Target, the retrotransposon Copia-like N-terminal domain-containing protein from Magnoliopsida: MAALNPSTLIEYLAGIETLNGSNFSDWKQKIDITLGILDLDLALCEDEPPKPNNESTTEQKAKYTKWKMSNRMSLMIMKGSIGKTIRGVIPDEYNAKSFMSNVHEQFVGPTKALANL

Starting design, a 67-residue minibinder: SDDLLAELVVFRNGEIVGSLRIYEDENGKVYGILRIKDIEESYDKARIIKEDVEYVFGIDVEVEYVN

Predicted structure:
């Protein structure tokens, strides 16, 4: 198996359709797949681990660092794939998991404010 | 001319403060240009984004500060 090159990784990123009123489910599926391929899905799957201290193991420190990168990168990727018309309606969040929940609420929540755009 | 492959937006407190554009040159080399507002809060953010993107995608990212 050959390692994925930069062009191939960018193709996955570019293949994420812009979120609109009719494609939330397809958009979320593509986000999940793309983040998984990039090894950036940790922050969507797990809560932020405790901040490391002097007693933390090397493994705990590494997981915190990986989680923080996953959180930053997944937010940037998700936000970059949301169209200008919709983006202003979605409450912003520091936490990628919470941001995805906010997007979900705009399309499938009680108001369904963005479902028909 | 270089082909634009992807564009991501950079946010701060719900506002767009920059963009990351990823290009491919004539030779197939993939690189990024991060354009970000020239404010004090941008310097750490740009460094972190540059480092993350270079690590994840294996490309070089150049930072440009804009007014």
């Amino acid at each position: 198996m050959a390692a994925l090159n930069p062009s191939t990784l960018i193709e996955y990123l570019a293949g994420i359709e812009t979120l609109n009123g009719s494609n939330f489910s397809d958009w979320k599926q593509k986000i999940d797949i793309t983040l998984g391929i990039l090894d950036l899905d940790l922050a969507l799957c797990e809560d932020e681990p405790p901040k490391p201290n002097n007693e933390s193991t090397t493994e705990q420190k590494a997981k915190y660092t990986k989680w923080k990168m996953s959180n930053r990168m997944s937010l940037m990727i998700m936000k970059g794939s949301i169209g200008k018309t919709i983006r202003g309606v979605i409450p912003d969040e520091y936490n990628a998991k919470s941001f995805m929940s906010n997007v979900h609420e705009q399309f499938v929540g009680p108001t369904k404010a963005l479902a028909n755009l | 001319s270089d082909d634009l492959l992807a564009e991501l937006v950079v946010f701060r407190n719900g506002e767009i403060v920059g963009s990351l554009r990823i290009y491919e040159d004539e030779n197939g080399k993939v690189y990024g240009i991060l354009r970000i507002k020239d404010i004090e809060e941008s310097y750490d953010k740009a460094r972190i984004i540059k480092e993350d993107v270079e690590y994840v995608f294996g490309i070089d990212v150049e930072v440009e500060y804009v007014n």

The site was a mostly helical, hydrophobic surface formed by target P6, L9, I10, L13, L38, L40, M69, M73, M76 and I77, accompanied by polar S7, R72, K79, R87 and D92. The binder covered it with its helix, three strands and nearby loops. All structures and effects on binding were computed by a predictive model, and none was measured.

## Round 1: V30->I

The mutation V30->I ranked higher than the starting design and was carried forward. In strand 3, valine had touched target P6 and S7, whereas isoleucine kept only S7. Elsewhere, binder A6 gained target L13 and binder I16 gained target R87, so the extra methylene may have helped indirectly, by adjusting how the sheet sat.

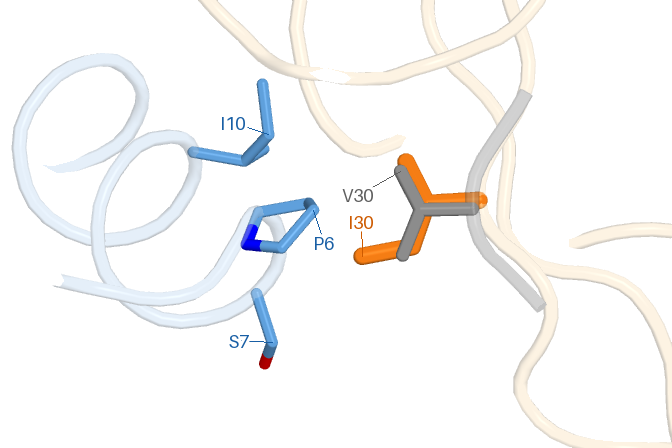
V30->I near target P6, S7 and I10, with the old side chain gray, the new one orange and target residues blue. Dashes in these pictures mark polar contacts in a single prediction; the description keeps to bonds found in a majority of the models.

## Round 2: V66->I

With V66->I, the binder was predicted to bind far worse than the best design so far. Neither side chain at this strand 4 position touched the target consistently. Binder I16 lost target R87, but the contacts did not explain so large a drop.

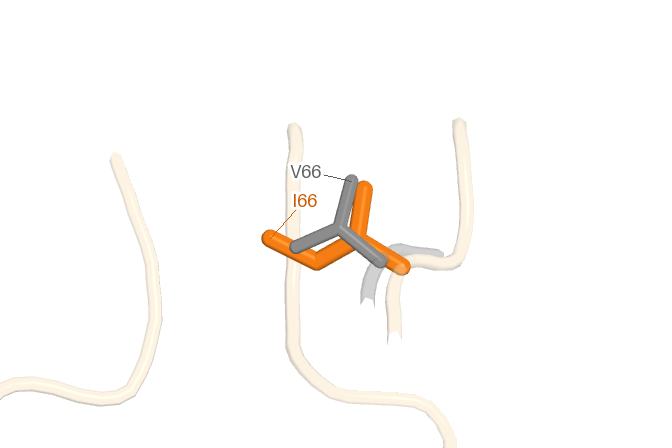
V66->I, with no target residue close enough to be drawn.

## Round 3: D52->E

D52->E was far inferior by the score. The helix aspartate had rested against target M69 and M73 and formed a salt bridge with target R72. The variant could not be placed reliably. Since glutamate keeps the charge but is one carbon longer, the position probably also required a short side chain.

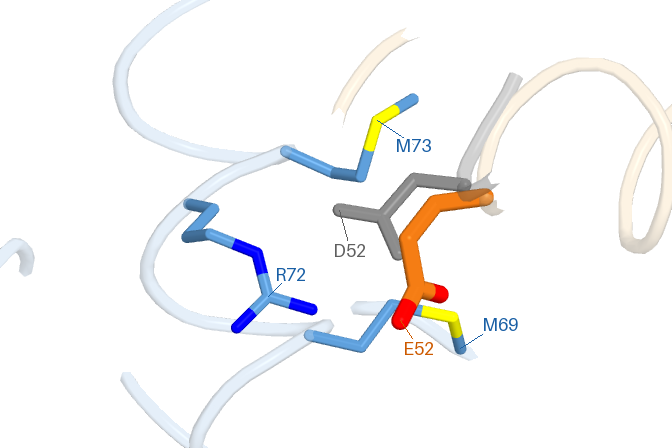
D52->E laid onto the earlier design's pose, with target M69, R72 and M73.

## Round 4: L5->K + L8->E + L20->K + I49->F

The combination L5->K + L8->E + L20->K + I49->F ranked far lower. Binder position 5 lost target I10, and position 8 traded target L13, M76 and I77 for a salt bridge with target K79. Binder K20 only grazed target M76, which F49 still contacted. Binder A6 also lost target L13, and binder V9 and F11 lost target K79. An ion pair was plausibly poor compensation for hydrophobic burial, although no mutation was isolated.

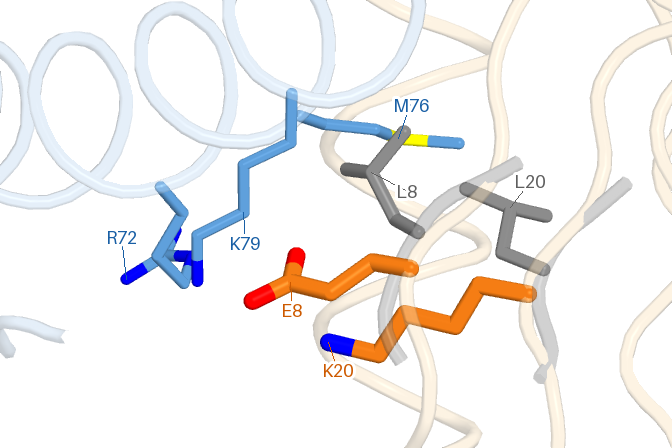
L8->E and L20->K, with the old binder laid onto the new pose, near target R72, M76 and K79.

## Round 5: N13->A + Y55->H + F57->V + G58->F

Predicted binding was far worse for N13->A + Y55->H + F57->V + G58->F, and its placement was uncertain. In the binder helix, Y55 had covered target M69, and F57 had reached target L9, I10, L13 and L38. Loop residues N13 and G58 had only brushed target D92 and P6, respectively. Removing the F57 ring was a likely cause, but the other mutations could have contributed.

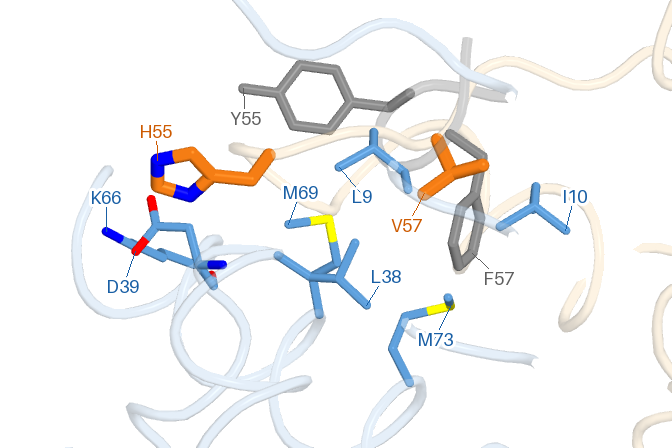
F57->V and Y55->H laid onto the earlier design's pose, with target L9, I10, L38, D39, K66, M69 and M73.

## Round 6: L8->K + E15->D + I48->T + V56->F

L8->K + E15->D + I48->T + V56->F ranked far lower, with no dependable binding mode. Binder L8 had contacted target L13, M76 and I77, while binder V56 had nestled among target L38, L40, M69 and M73. Binder I48 had touched target R72, and E15 had no lasting partner. Either charge at position 8 or bulk at 56 could have disrupted the hydrophobic contact.

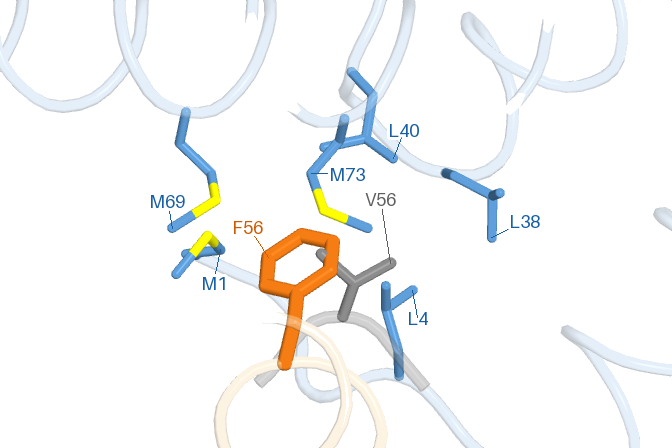
V56->F with target M1, L4, L38, L40, M69 and M73.

## Round 7: V56->M

On its own, V56->M was predicted to bind far worse. The model found no convincing arrangement to replace valine's fit among target L38, L40, M69 and M73. Methionine is also hydrophobic, which suggested that this spot needed a compact shape as well.

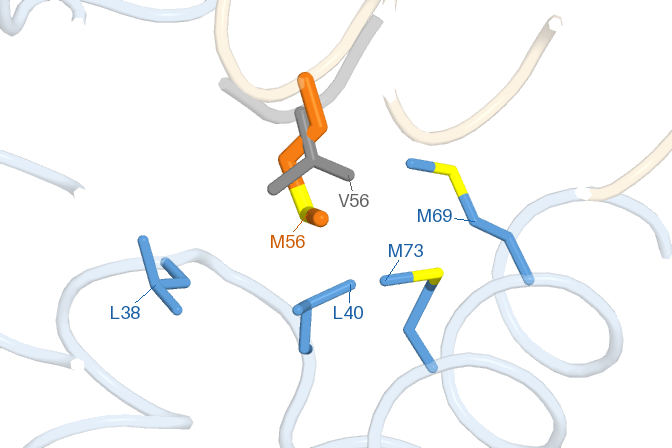
V56->M with target L38, L40, M69 and M73.

## Round 8: L5->E + K45->I + I48->D + I49->V

L5->E + K45->I + I48->D + I49->V was superior by the score and became the best design so far, retaining I30. Binder D48 kept the contact with target R72 and added a salt bridge, joining binder D52 on that arginine. Binder E5 still touched target I10, V49 still touched target M76, and position 45 remained without a stable contact. Binder I30 gained target P6, while binder I16 lost target R87. The second salt bridge was an attractive explanation, but it was not tested alone.

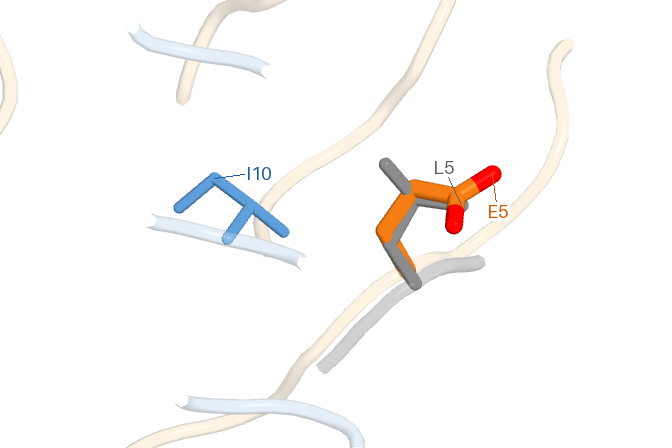
L5->E beside target I10.

## Round 9: V56->F

The single mutation V56->F ranked far lower than the round 8 design. Phenylalanine kept target L40 and M69 but lost target L38. Binder F57 lost target I10 and L38, and binder L8 lost target L13, although binder I30 gained target I10. The ring probably pushed neighboring groups out of contact, consistent with the size limit suggested by methionine.

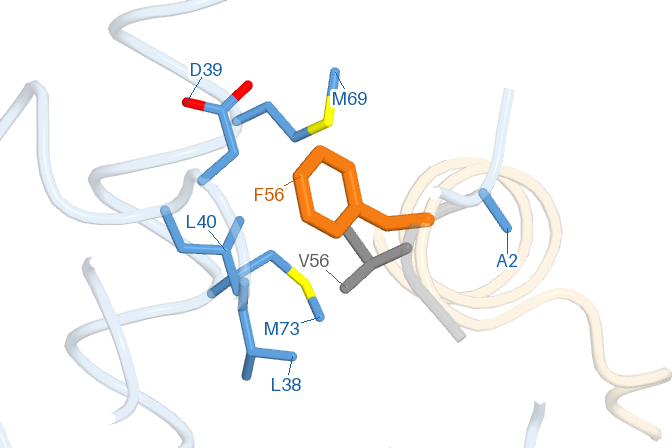
V56->F with target A2, L38, D39, L40, M69 and M73.

## Round 10: E5->G + A6->S + E7->L + F57->M

The variant E5->G + A6->S + E7->L + F57->M was far inferior by the score. In strand 1, G5 lost target I10, while S6 and the unchanged L8 lost target L13. Binder L7 reached target I10 and L13, where glutamate had only skimmed target G80. Binder M57 kept target L9, I10 and L13 but lost L38. The new leucine contacts apparently did not offset these losses.

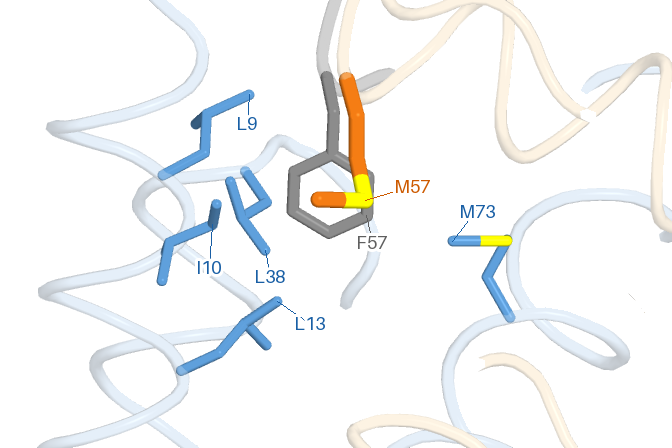
F57->M with target L9, I10, L13, L38 and M73.

## Round 11: N13->G

N13->G ranked about level with the best design so far and was not kept. The loop asparagine had made no persistent contact, whereas glycine formed a backbone hydrogen bond to target K79. Such a peripheral bond may add little, because it competes with water.

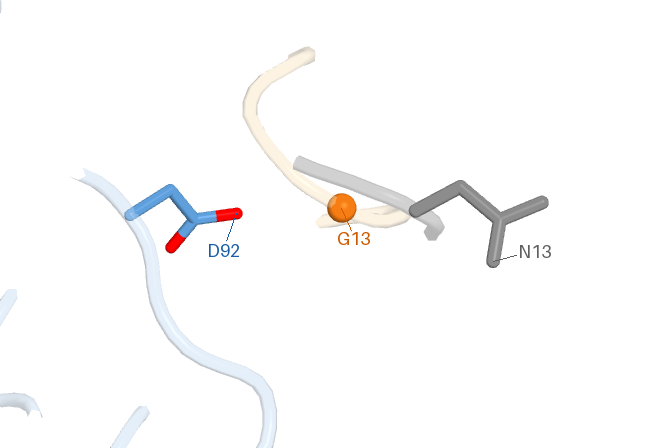
N13->G near target D92.

## Round 12: G14->D

Predicted binding was essentially unchanged by G14->D, which was also left behind. The glycine's backbone hydrogen bond to target D92 gave way to a contact that brought two negative charges close together. Binder N13 meanwhile gained a backbone hydrogen bond to target K79. This bond, or solvent around the loop, may have offset the repulsion.

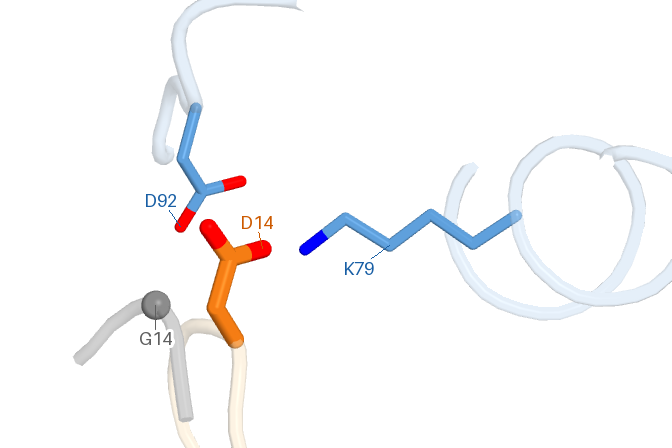
G14->D with target K79 and D92.

## Round 13: E5->I + E7->L + V49->E + Y55->L

E5->I + E7->L + V49->E + Y55->L was predicted to bind far worse and could not be docked with confidence. Previously, binder E5, V49 and Y55 had contacted target I10, M76 and M69, respectively, and binder E7 had lightly touched target G80. Placing a carboxylate against nonpolar M76 may have been costly, though its effect could not be separated from the rest.

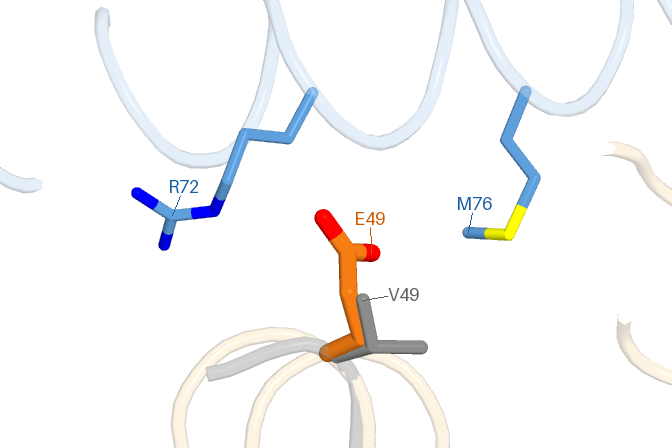
V49->E with target R72 and M76.

## Round 14: F11->E + I22->Y + I30->Q + V49->D

A far lower rank followed F11->E + I22->Y + I30->Q + V49->D, and the modelled complex was unreliable. The four original binder residues had lain against target K79, I10, P6 and M76, respectively. Every replacement was more polar, so lost hydrophobic contact or a less stable binder fold could have been responsible.

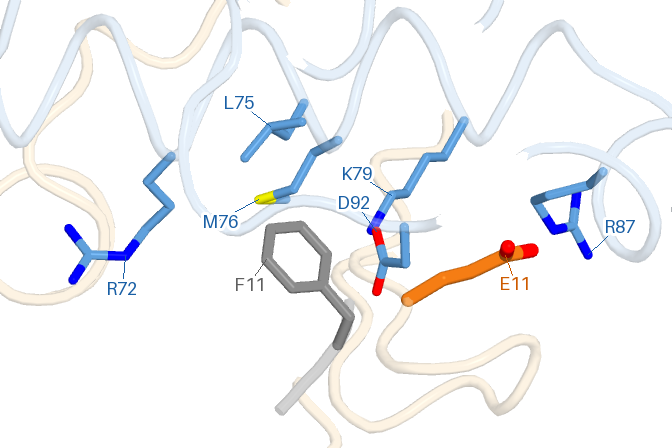
F11->E laid onto the earlier design's pose, with target R72, L75, M76, K79, R87 and D92.

## Round 15: F57->A

F57->A was far inferior by the score. Of the ring's four target partners, L9, I10, L13 and L38, alanine kept only L9. Binder L8 also lost target L13, and binder V56 lost target L38. The ring thus appeared to fill a broad hydrophobic recess and help seat its neighbors, in keeping with the combinations that carried valine or methionine here.

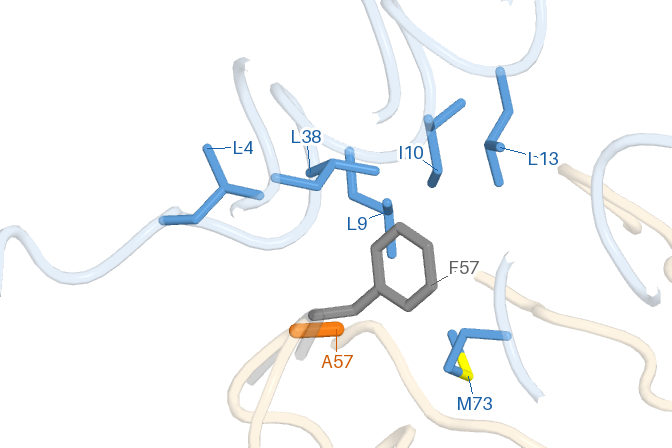
F57->A with target L4, L9, I10, L13, L38 and M73.

## Round 16: D52->Y

The binder carrying D52->Y ranked far lower and had no well-defined position on the target. Tyrosine removed the charge that paired with target R72 and added bulk beside target M69 and M73. Together with the glutamate result, this pointed to a need for a short side chain, probably an acidic one.

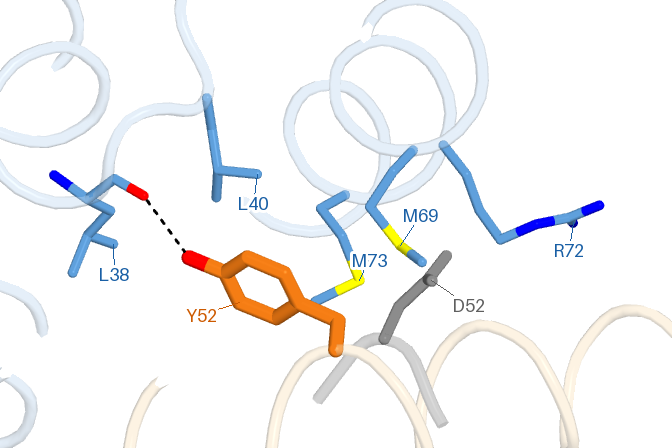
D52->Y with target L38, L40, M69, R72 and M73.

## Round 17: L8->F

L8->F was predicted to bind far worse. Phenylalanine kept target M76 and I77 but lost target L13. Binder L20 gained target M76 as binder V49 lost it, and binder F57 lost target I10 and L38. The rigid ring probably shifted the binder on a surface that suited leucine's shape.

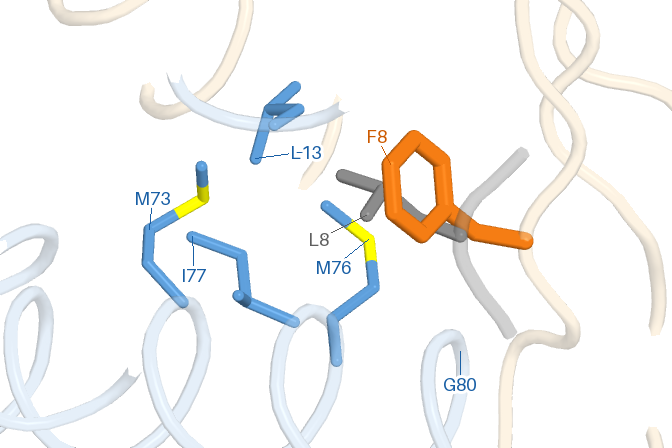
L8->F with target L13, M73, M76, I77 and G80.

## Round 18: F11->V + I22->M + F57->V + I59->M

F11->V + I22->M + F57->V + I59->M ranked far lower, and no trustworthy complex emerged. Binder F11, I22 and I59 had touched target K79, I10 and P6, respectively, and binder F57 had spanned target L9, I10, L13 and L38. All four positions stayed hydrophobic. Given the alanine result, shrinking F57 may have been enough to cause the drop.

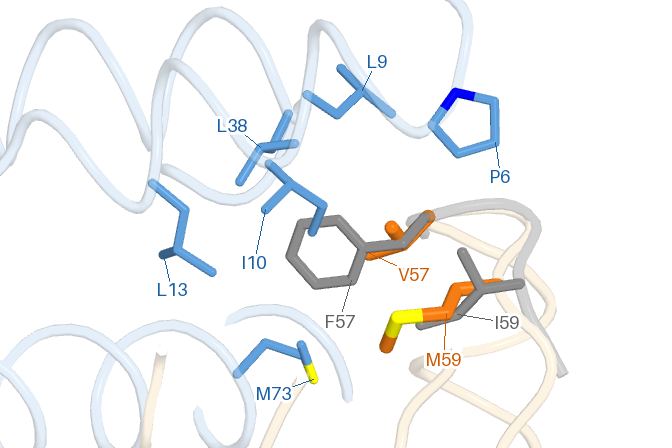
F57->V and I59->M laid onto the earlier design's pose, with target P6, L9, I10, L13, L38 and M73.

## Final design and interface requirements

The round 8 design was the best overall: SDDLEAELVVFRNGEIVGSLRIYEDENGKIYGILRIKDIEESYDIARDVKEDVEYVFGIDVEVEYVN

It carried L5->E + V30->I + K45->I + I48->D + I49->V, ranked far higher than the starting design and had a confidently predicted interface.

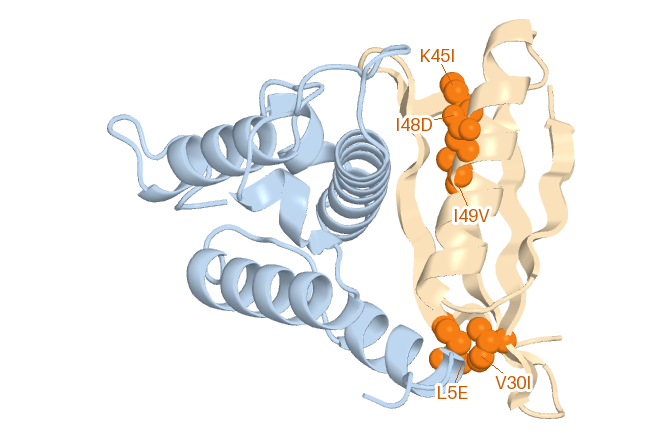
The final complex, with the target pale blue, the binder pale orange and side chains that differ from the start as orange spheres.

The predictions favored three closely fitted hydrophobic binder residues: leucine at 8 against target L13, M76 and I77, compact valine at 56 against target L38, L40 and M69, and a large aromatic ring at 57 across target L9, I10, L13 and L38. They also favored aspartate at binder position 52 for target R72. A second aspartate at 48 and a small aliphatic residue at 49, facing target M76, were supported only as part of a combination, whereas isoleucine at 30 ranked higher on its own. Binder loop positions 13 and 14 tolerated the single mutations tried.

The predictions argued against enlarging binder positions 8, 52 or 56, shrinking 57 and, less certainly, placing charges at 8 or 49. Even conservative mutations could lower the rank sharply, including V66->I away from the interface.